# Designing a nanobody against a plant biotinyl-binding domain

The surface this nanobody covers is a stretch of β-strands and loops, with a small hydrophobic patch bordered by charged side chains. It belongs to the biotinyl-binding domain of the mitochondrial methylcrotonoyl-CoA carboxylase alpha subunit from Arabidopsis thaliana.

Target: SETSSHPPGTIVAPMAGLVVKVLVENEAKVDQGQPILVLEAMKMEHVVKAPSSGSIQDLKVKAGQQVSDGSALFRIK

Starting nanobody: QVQLVESGGGLVQAGGSLRLSCAASGFTVSTYNNAWFRRAPGKEREFVAAIYLTYDRPFYTDSVKGRFTISRDHAKNTVSLQMNSLRPEDTAVYYCATKDKSGRYKYWGQGTRVTVSA

Folding the sequences together gives this model.
Amino acid sequence: SETSSHPPGTIVAPMAGLVVKVLVENEAKVDQGQPILVLEAMKMEHVVKAPSSGSIQDLKVKAGQQVSDGSALFRIK
Amino acid sequence: QVQLVESGGGLVQAGGSLRLSCAASGFTVSTYNNAWFRRAPGKEREFVAAIYLTYDRPFYTDSVKGRFTISRDHAKNTVSLQMNSLRPEDTAVYYCATKDKSGRYKYWGQGTRVTVSA
């Protein structure tokens, strides 16, 4: 089984990339499917969306920031 | 006082089209982020589409990409959702909402019902 170093509900970067835009603030209430931030990788934009409704926690990434594959982006709950 | 009023819902056959409209009063649609959400019977509300002031293209949930188009009409102070190639799973009450700077959708309409029959 996989051992996670992240708290439950953590959403991680699906690839290394540049954070282009952050569309919410920490502690925002969000609905399922709501766009949270946009990553750019390999000349493609990837929109990271809320997988469920809840509150955004631990949002520490900012526009202009480079992230690695698997980096924690935020948590929901 | 801020109000949002949706219209344009109804009964339509699968494969058909509807255009939803959201009339805004008490503010100008061009100065806020605008979105559509929907709630199907027995399900949680989910995001459908949005236009953001600070980003150059609309966002769509994957299940509606290529079929739905969100737009604004500044002269009429409305936000619209053009829904093409409708499917029974699109059956829901559709809500127009606007969001404050905290990322919270503060103002919501009463909703307009869309029913897509097989």

Every structure and outcome here is computed, with nothing measured at the bench. Numbering is sequential along each chain, not an antibody scheme. All changes are in the binder, and each variant is compared with the current lead, initially the starting nanobody.

## 1. Lys106→Arg

Lys106, in the binding loop CDR3, has no stable target contact. What does Lys106→Arg do?

Result: Predicted binding is about the same, and the current lead stays. The variant cannot be placed reliably on the target, so its contacts are unknown.

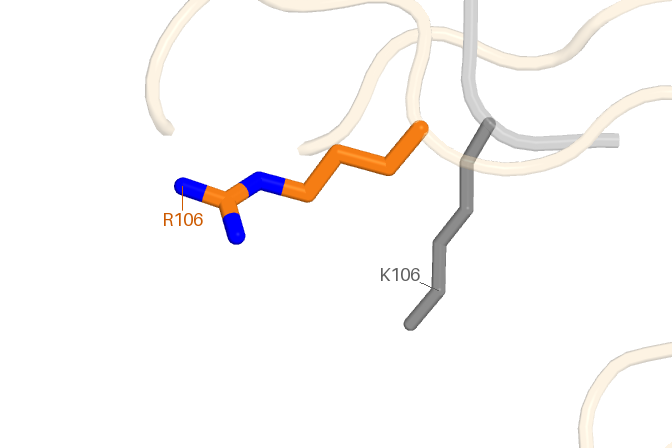
Lys106→Arg, with the old side chain gray and the new orange; target residues, blue when shown, are too distant here. Here and below, any dashes link polar atoms that lie close in one sampled model; the text counts only contacts that most of the models share.

## 2. Leu53→Ile/Lys106→Arg

Leu53, in CDR2, also lacks a steady partner. How does Leu53→Ile/Lys106→Arg fare?

Result: The calculation is indifferent, and the pair is dropped. Neither new side chain engages the target.

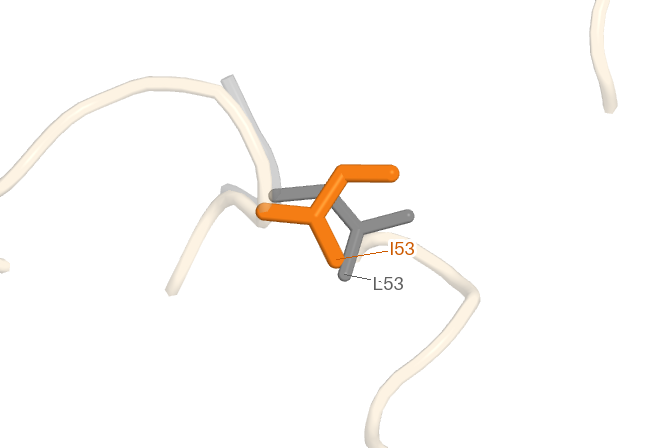
Leu53→Ile, with no target residue nearby.

## 3. Leu53→Pro/Asp56→Pro

Neither of these CDR2 residues holds the target. What follows from Leu53→Pro/Asp56→Pro?

Result: This variant is predicted to bind better and becomes the current lead. Neither proline makes a lasting contact, but binder Tyr55 now rests against target Lys21, while binder Arg104 loses its hydrogen bond to the target's Glu27 backbone. Proline restricts the backbone, so one or both may stabilize a useful loop shape.

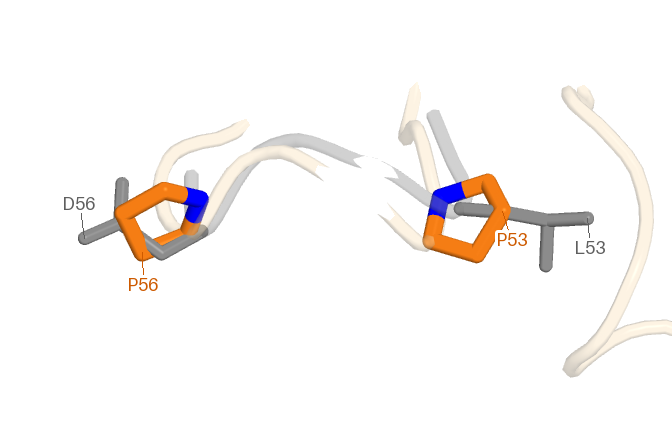
Leu53→Pro/Asp56→Pro, with no target residue nearby.

## 4. Tyr105→His/Lys106→Arg

In CDR3, Tyr105 lies against target Gln34, while Lys106 is unengaged. What about Tyr105→His/Lys106→Arg?

Result: Predicted affinity increases, and both changes are kept. His105 has no steady partner, but Arg106 lies along target Lys29, forms a salt bridge with Asp31 and hydrogen-bonds to Gln34. Arginine brought no gain earlier, so its usefulness may depend on its surroundings, perhaps on room vacated by the tyrosine.

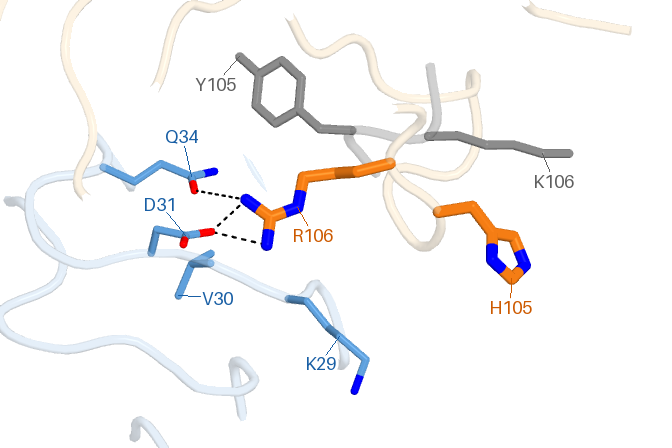
Tyr105→His/Lys106→Arg beside target Lys29, Val30, Asp31 and Gln34.

## 5. Arg57→Thr

Arg57, in CDR2, forms a salt bridge with target Glu45. Does Arg57→Thr matter?

Result: It is predicted to be tolerated, but is not kept. The bridge disappears, as do hydrogen bonds to target Lys21 and Gln34. A new salt bridge from binder Arg104 to target Glu27 may compensate.

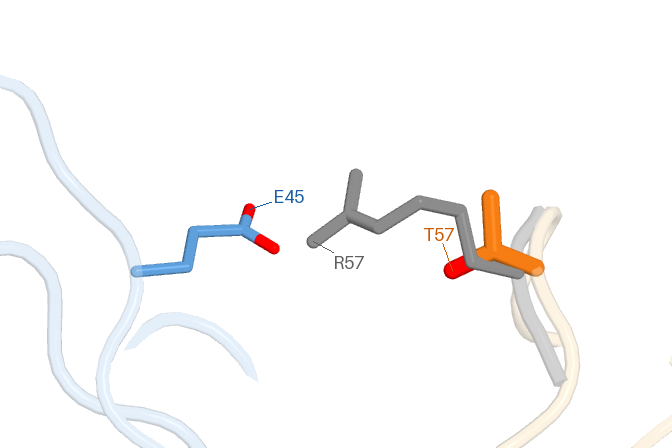
Arg57→Thr beside target Glu45.

## 6. Lys99→Gln/His105→Phe

In CDR3, Lys99 grazes target Val24, Ala28, Lys29 and Gln34, and His105 has no firm contact. How does Lys99→Gln/His105→Phe compare?

Result: The variant is predicted to bind worse and is set aside. Phe105 settles against target Gln34, and binder Arg106 loses its bonds to Asp31 and Gln34. A large ring at 105 may compete with the arginine, outweighing new hydrogen bonds elsewhere, though Gln99 could also contribute.

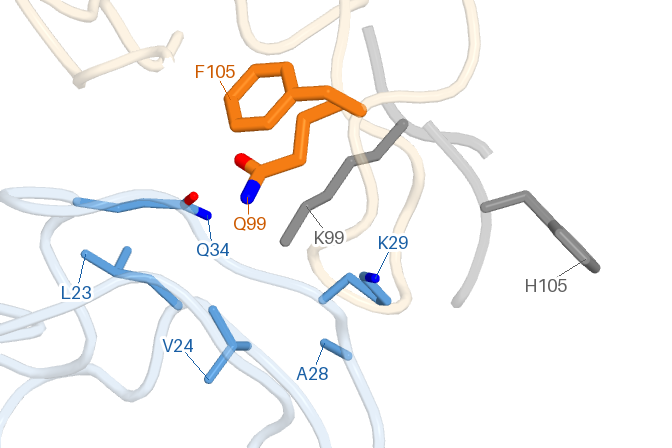
Lys99→Gln/His105→Phe beside target Leu23, Val24, Ala28, Lys29 and Gln34.

## 7. Thr31→Arg

Thr31, in CDR1, makes no consistent contact. What does Thr31→Arg bring?

Result: Predicted affinity hardly moves, and the current lead stands. Even the longer arginine finds no partner, although hydrogen bonds shift elsewhere.

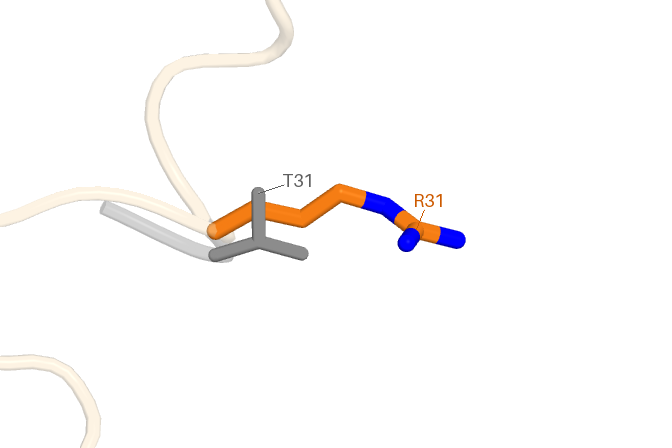
Thr31→Arg, with no target residue nearby.

## 8. Tyr52→Phe/Arg57→Tyr

In CDR2, Tyr52 rests on target Leu23, and Arg57 pairs with target Glu45. What happens with Tyr52→Phe/Arg57→Tyr?

Result: Predicted affinity decreases sharply, and the pair is dropped. No trustworthy arrangement of the complex emerges. Since Thr57 was tolerated, losing the salt bridge seems an insufficient explanation; the missing hydroxyl at 52, the ring at 57, or both may be responsible.

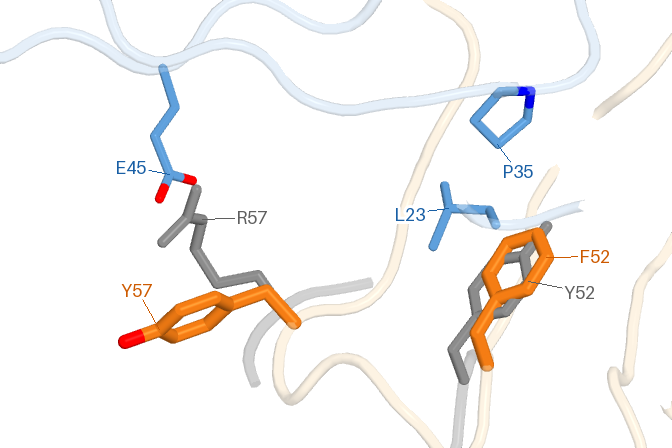
Tyr52→Phe/Arg57→Tyr beside target Leu23, Pro35 and Glu45.

## 9. Pro56→Asp/His105→Pro

Neither Pro56 nor His105 steadily touches the target. What is the effect of Pro56→Asp/His105→Pro?

Result: The pair is disfavored by the calculation and discarded. The new residues also lack partners, but binder Tyr55 leaves target Val38 and binder Arg57 loses its bridge to Glu45, while hydrogen bonds form to the target's Lys29 backbone. Moving prolines in or out may reshape either loop.

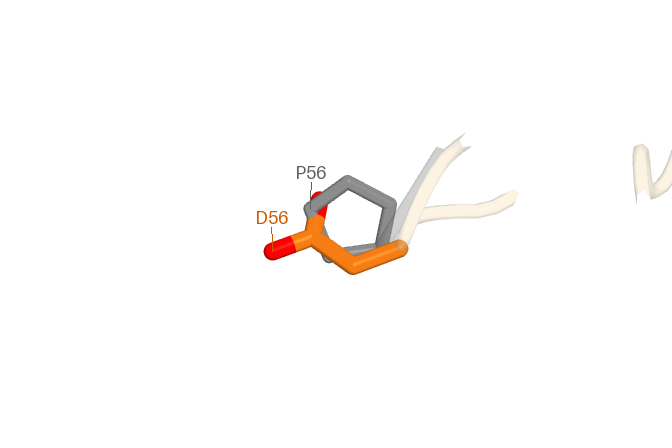
Pro56→Asp, with no target residue nearby.

## 10. Thr54→Tyr/Arg106→Glu

Thr54, in CDR2, hydrogen-bonds to target Lys21, and Arg106 engages target Lys29, Asp31 and Gln34. Where does Thr54→Tyr/Arg106→Glu leave us?

Result: Predicted binding stays level, and neither change is kept. Glu106 only brushes Lys29, but Tyr54 lies against Lys21 and hydrogen-bonds to the target's Leu23 backbone. Binder Ser102 also gains a backbone bond with target Glu25, so gains plausibly offset losses.

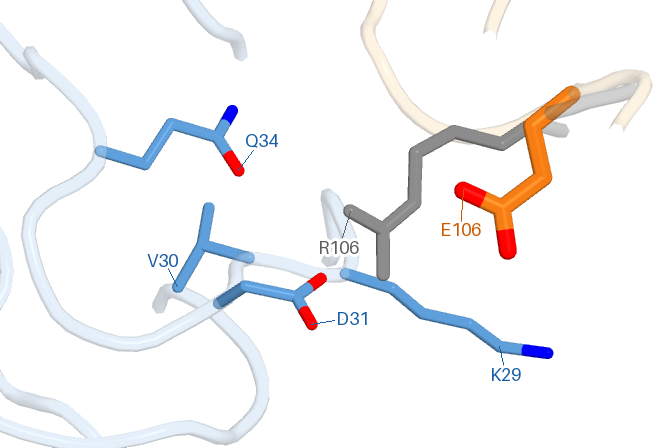
Arg106→Glu beside target Lys29, Val30, Asp31 and Gln34.

## 11. Tyr52→Trp

Tyr52 sits against target Leu23 in the hydrophobic patch. What does Tyr52→Trp do there?

Result: It is predicted to be highly damaging, so tyrosine stays. The modelled complex is too uncertain to interpret, but the larger ring may not fit.

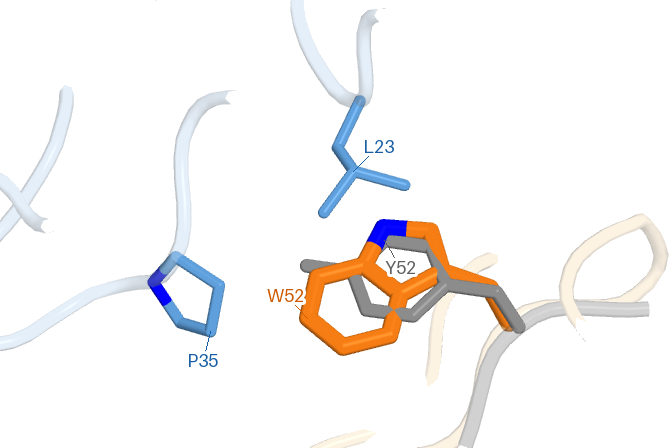
Tyr52→Trp beside target Leu23 and Pro35.

## 12. Phe59→Trp

Phe59, in CDR2, covers target Leu23, Pro35, Val38 and Val47. How does Phe59→Trp fare?

Result: The variant is predicted to bind far worse and is dropped, with no dependable placement on the target. Phenylalanine probably already fills the space among these nonpolar side chains.

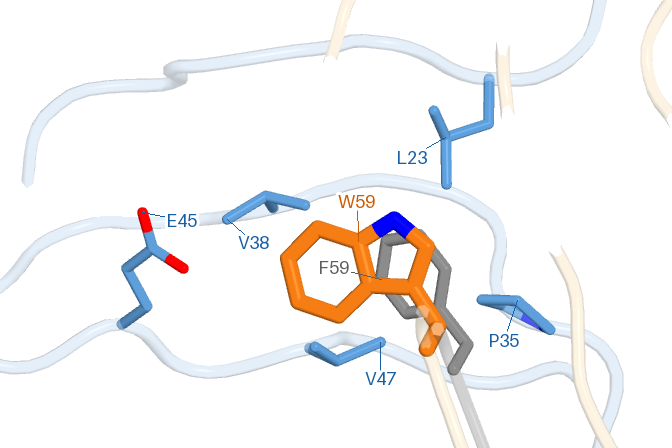
Phe59→Trp beside target Leu23, Pro35, Val38, Glu45 and Val47.

## 13. Arg106→Ser

Arg106 lies along target Lys29 and bonds to Asp31 and Gln34. What should we expect of Arg106→Ser?

Result: It is predicted to boost binding greatly, and this variant becomes the current lead. Ser106 has no stable contact, but binder Ser102 and Gly103 form backbone-to-backbone hydrogen bonds with target Glu25 and Lys29, respectively. In this background, a small side chain may let CDR3 settle along the target's backbone.

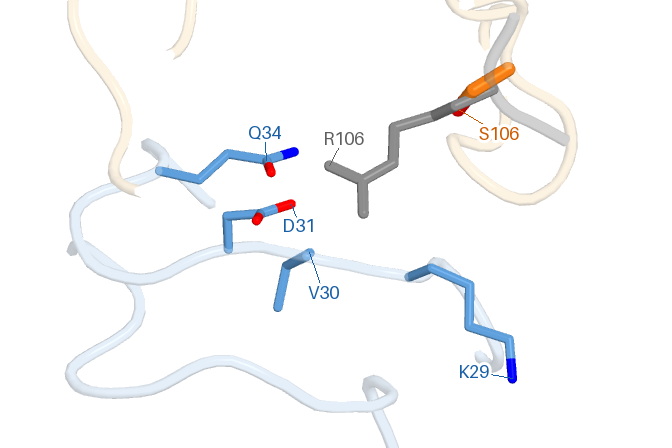
Arg106→Ser beside target Lys29, Val30, Asp31 and Gln34.

## 14. Tyr55→Glu

Tyr55, in CDR2, leans on target Lys21 and Val38 and hydrogen-bonds to Glu45. What comes of Tyr55→Glu?

Result: The change is predicted to be tolerated without gain, so tyrosine remains. Glu55 stays against Lys21 and forms a salt bridge with it, which may make up for the ring's lost contacts.

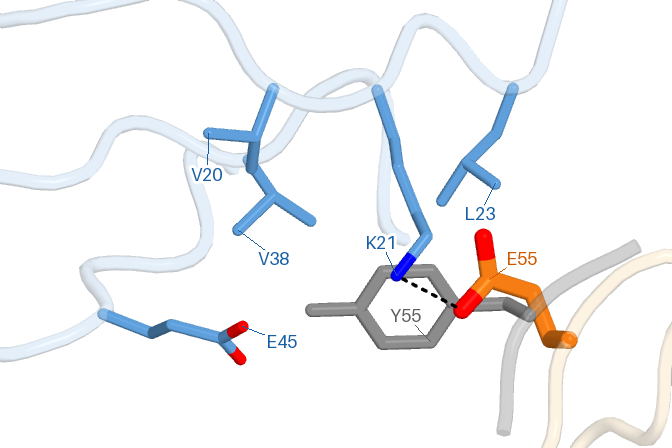
Tyr55→Glu beside target Val20, Lys21, Leu23, Val38 and Glu45.

## 15. Ser102→Tyr

Ser102, in CDR3, nestles against target Glu25, their backbones hydrogen-bonded. How does Ser102→Tyr affect this?

Result: It is predicted to diminish binding severely and is rejected. Tyr102 only skims Glu25, and binder Phe47, Gly103 and Arg104 lose hydrogen bonds to the target backbone at Gln32, Lys29 and Asn26. The bulky ring probably pushes the loop away.

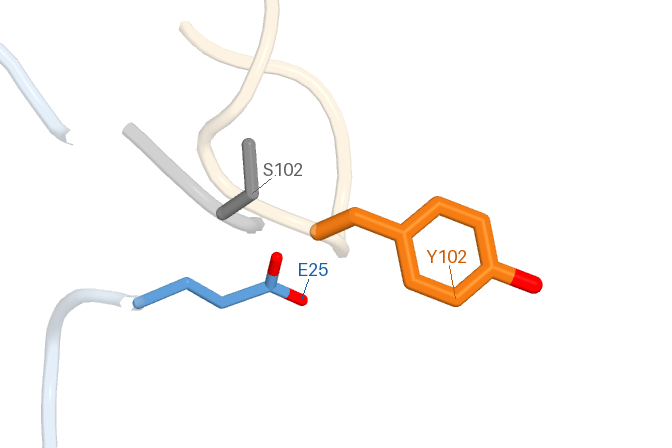
Ser102→Tyr beside target Glu25.

## 16. Lys99→Trp/Ser106→Arg

Lys99 lightly touches target Lys29 and Gln34, and Ser106 has no steady partner. What about Lys99→Trp/Ser106→Arg?

Result: The pair is favored by the calculation and carried forward. Trp99 merely grazes Gln34, while Arg106 lies on target Lys29 and Val30 and bonds to Asp31 and Gln34. Binder Arg104 moves its salt bridge from target Glu25 to Glu27, and binder Ser102 loses its hold on Glu25. The arginine's contacts now coexist with the Gly103 backbone bond, perhaps helped by Trp99, though the two changes cannot be separated.

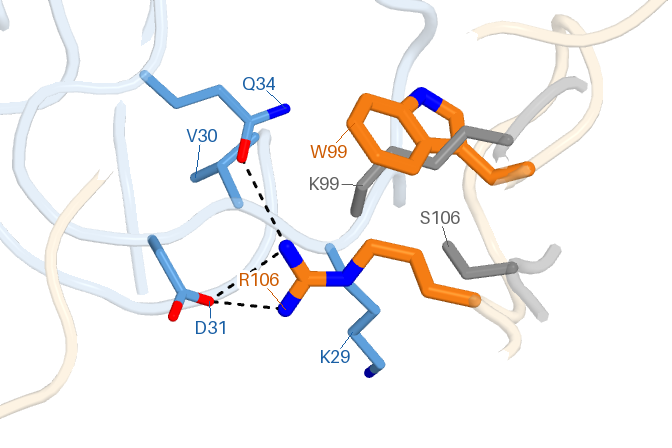
Lys99→Trp/Ser106→Arg beside target Lys29, Val30, Asp31 and Gln34.

## 17. Asp100→Ser/Lys101→Ala

In CDR3, Asp100 has no regular contact and Lys101 just reaches target Glu25. Does Asp100→Ser/Lys101→Ala alter anything?

Result: Predicted binding is essentially unchanged, and the current lead stays. The new residues are equally peripheral, suggesting these side chains contribute little.

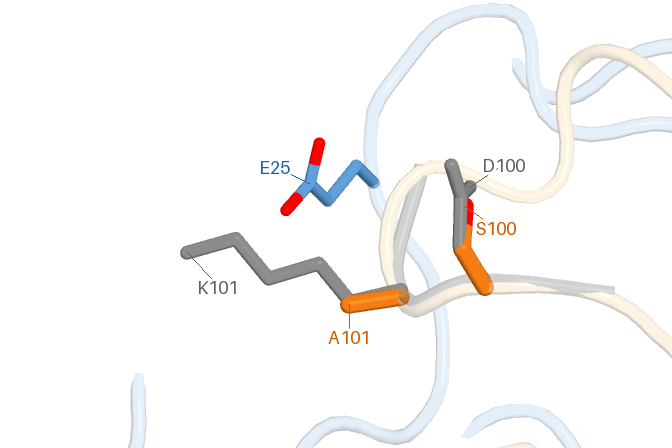
Asp100→Ser/Lys101→Ala beside target Glu25.

## What this target wants from a binder

The best design is variant 16, carrying Leu53→Pro/Asp56→Pro/Lys99→Trp/Tyr105→His/Lys106→Arg. It is predicted to bind far better than the start, with a confidently modelled interface.

Final nanobody: QVQLVESGGGLVQAGGSLRLSCAASGFTVSTYNNAWFRRAPGKEREFVAAIYPTYPRPFYTDSVKGRFTISRDHAKNTVSLQMNSLRPEDTAVYYCATWDKSGRHRYWGQGTRVTVSA

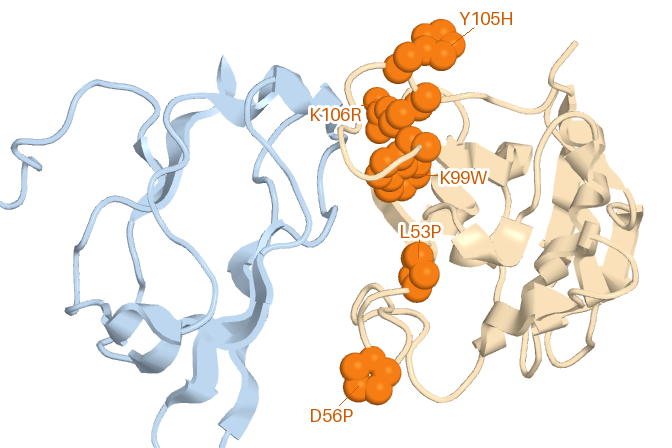
The final complex, with the target pale blue, the binder pale orange and side chains that differ from the start as orange spheres.

The predictions favor aromatic rings of the existing size on the hydrophobic patch: binder Tyr52 and Phe59 together cover target Leu23, Pro35, Val38 and Val47. The unvaried framework adds Phe47 along target Gln32 to Pro35, Phe37 and Arg45 at target Asp31, and Asp62 opposite target Lys49. The charged rim is more forgiving, accepting glutamate at binder position 55 or threonine at 57.

They also favor the proline pair in CDR2, and a CDR3 whose small Ser102 and Gly103 can approach the target's backbone, with Arg104 facing target Glu27. Position 106 depends on context: serine is preferred alongside Lys99, but arginine reaching target Asp31, together with Trp99, is favored further.

The calculations argue against tryptophan at 52 or 59, tyrosine at 102, and the pairs Phe52/Tyr57, Gln99/Phe105 and Asp56/Pro105. Judge a change by the whole loop's fit, since giving up a salt bridge can increase predicted affinity.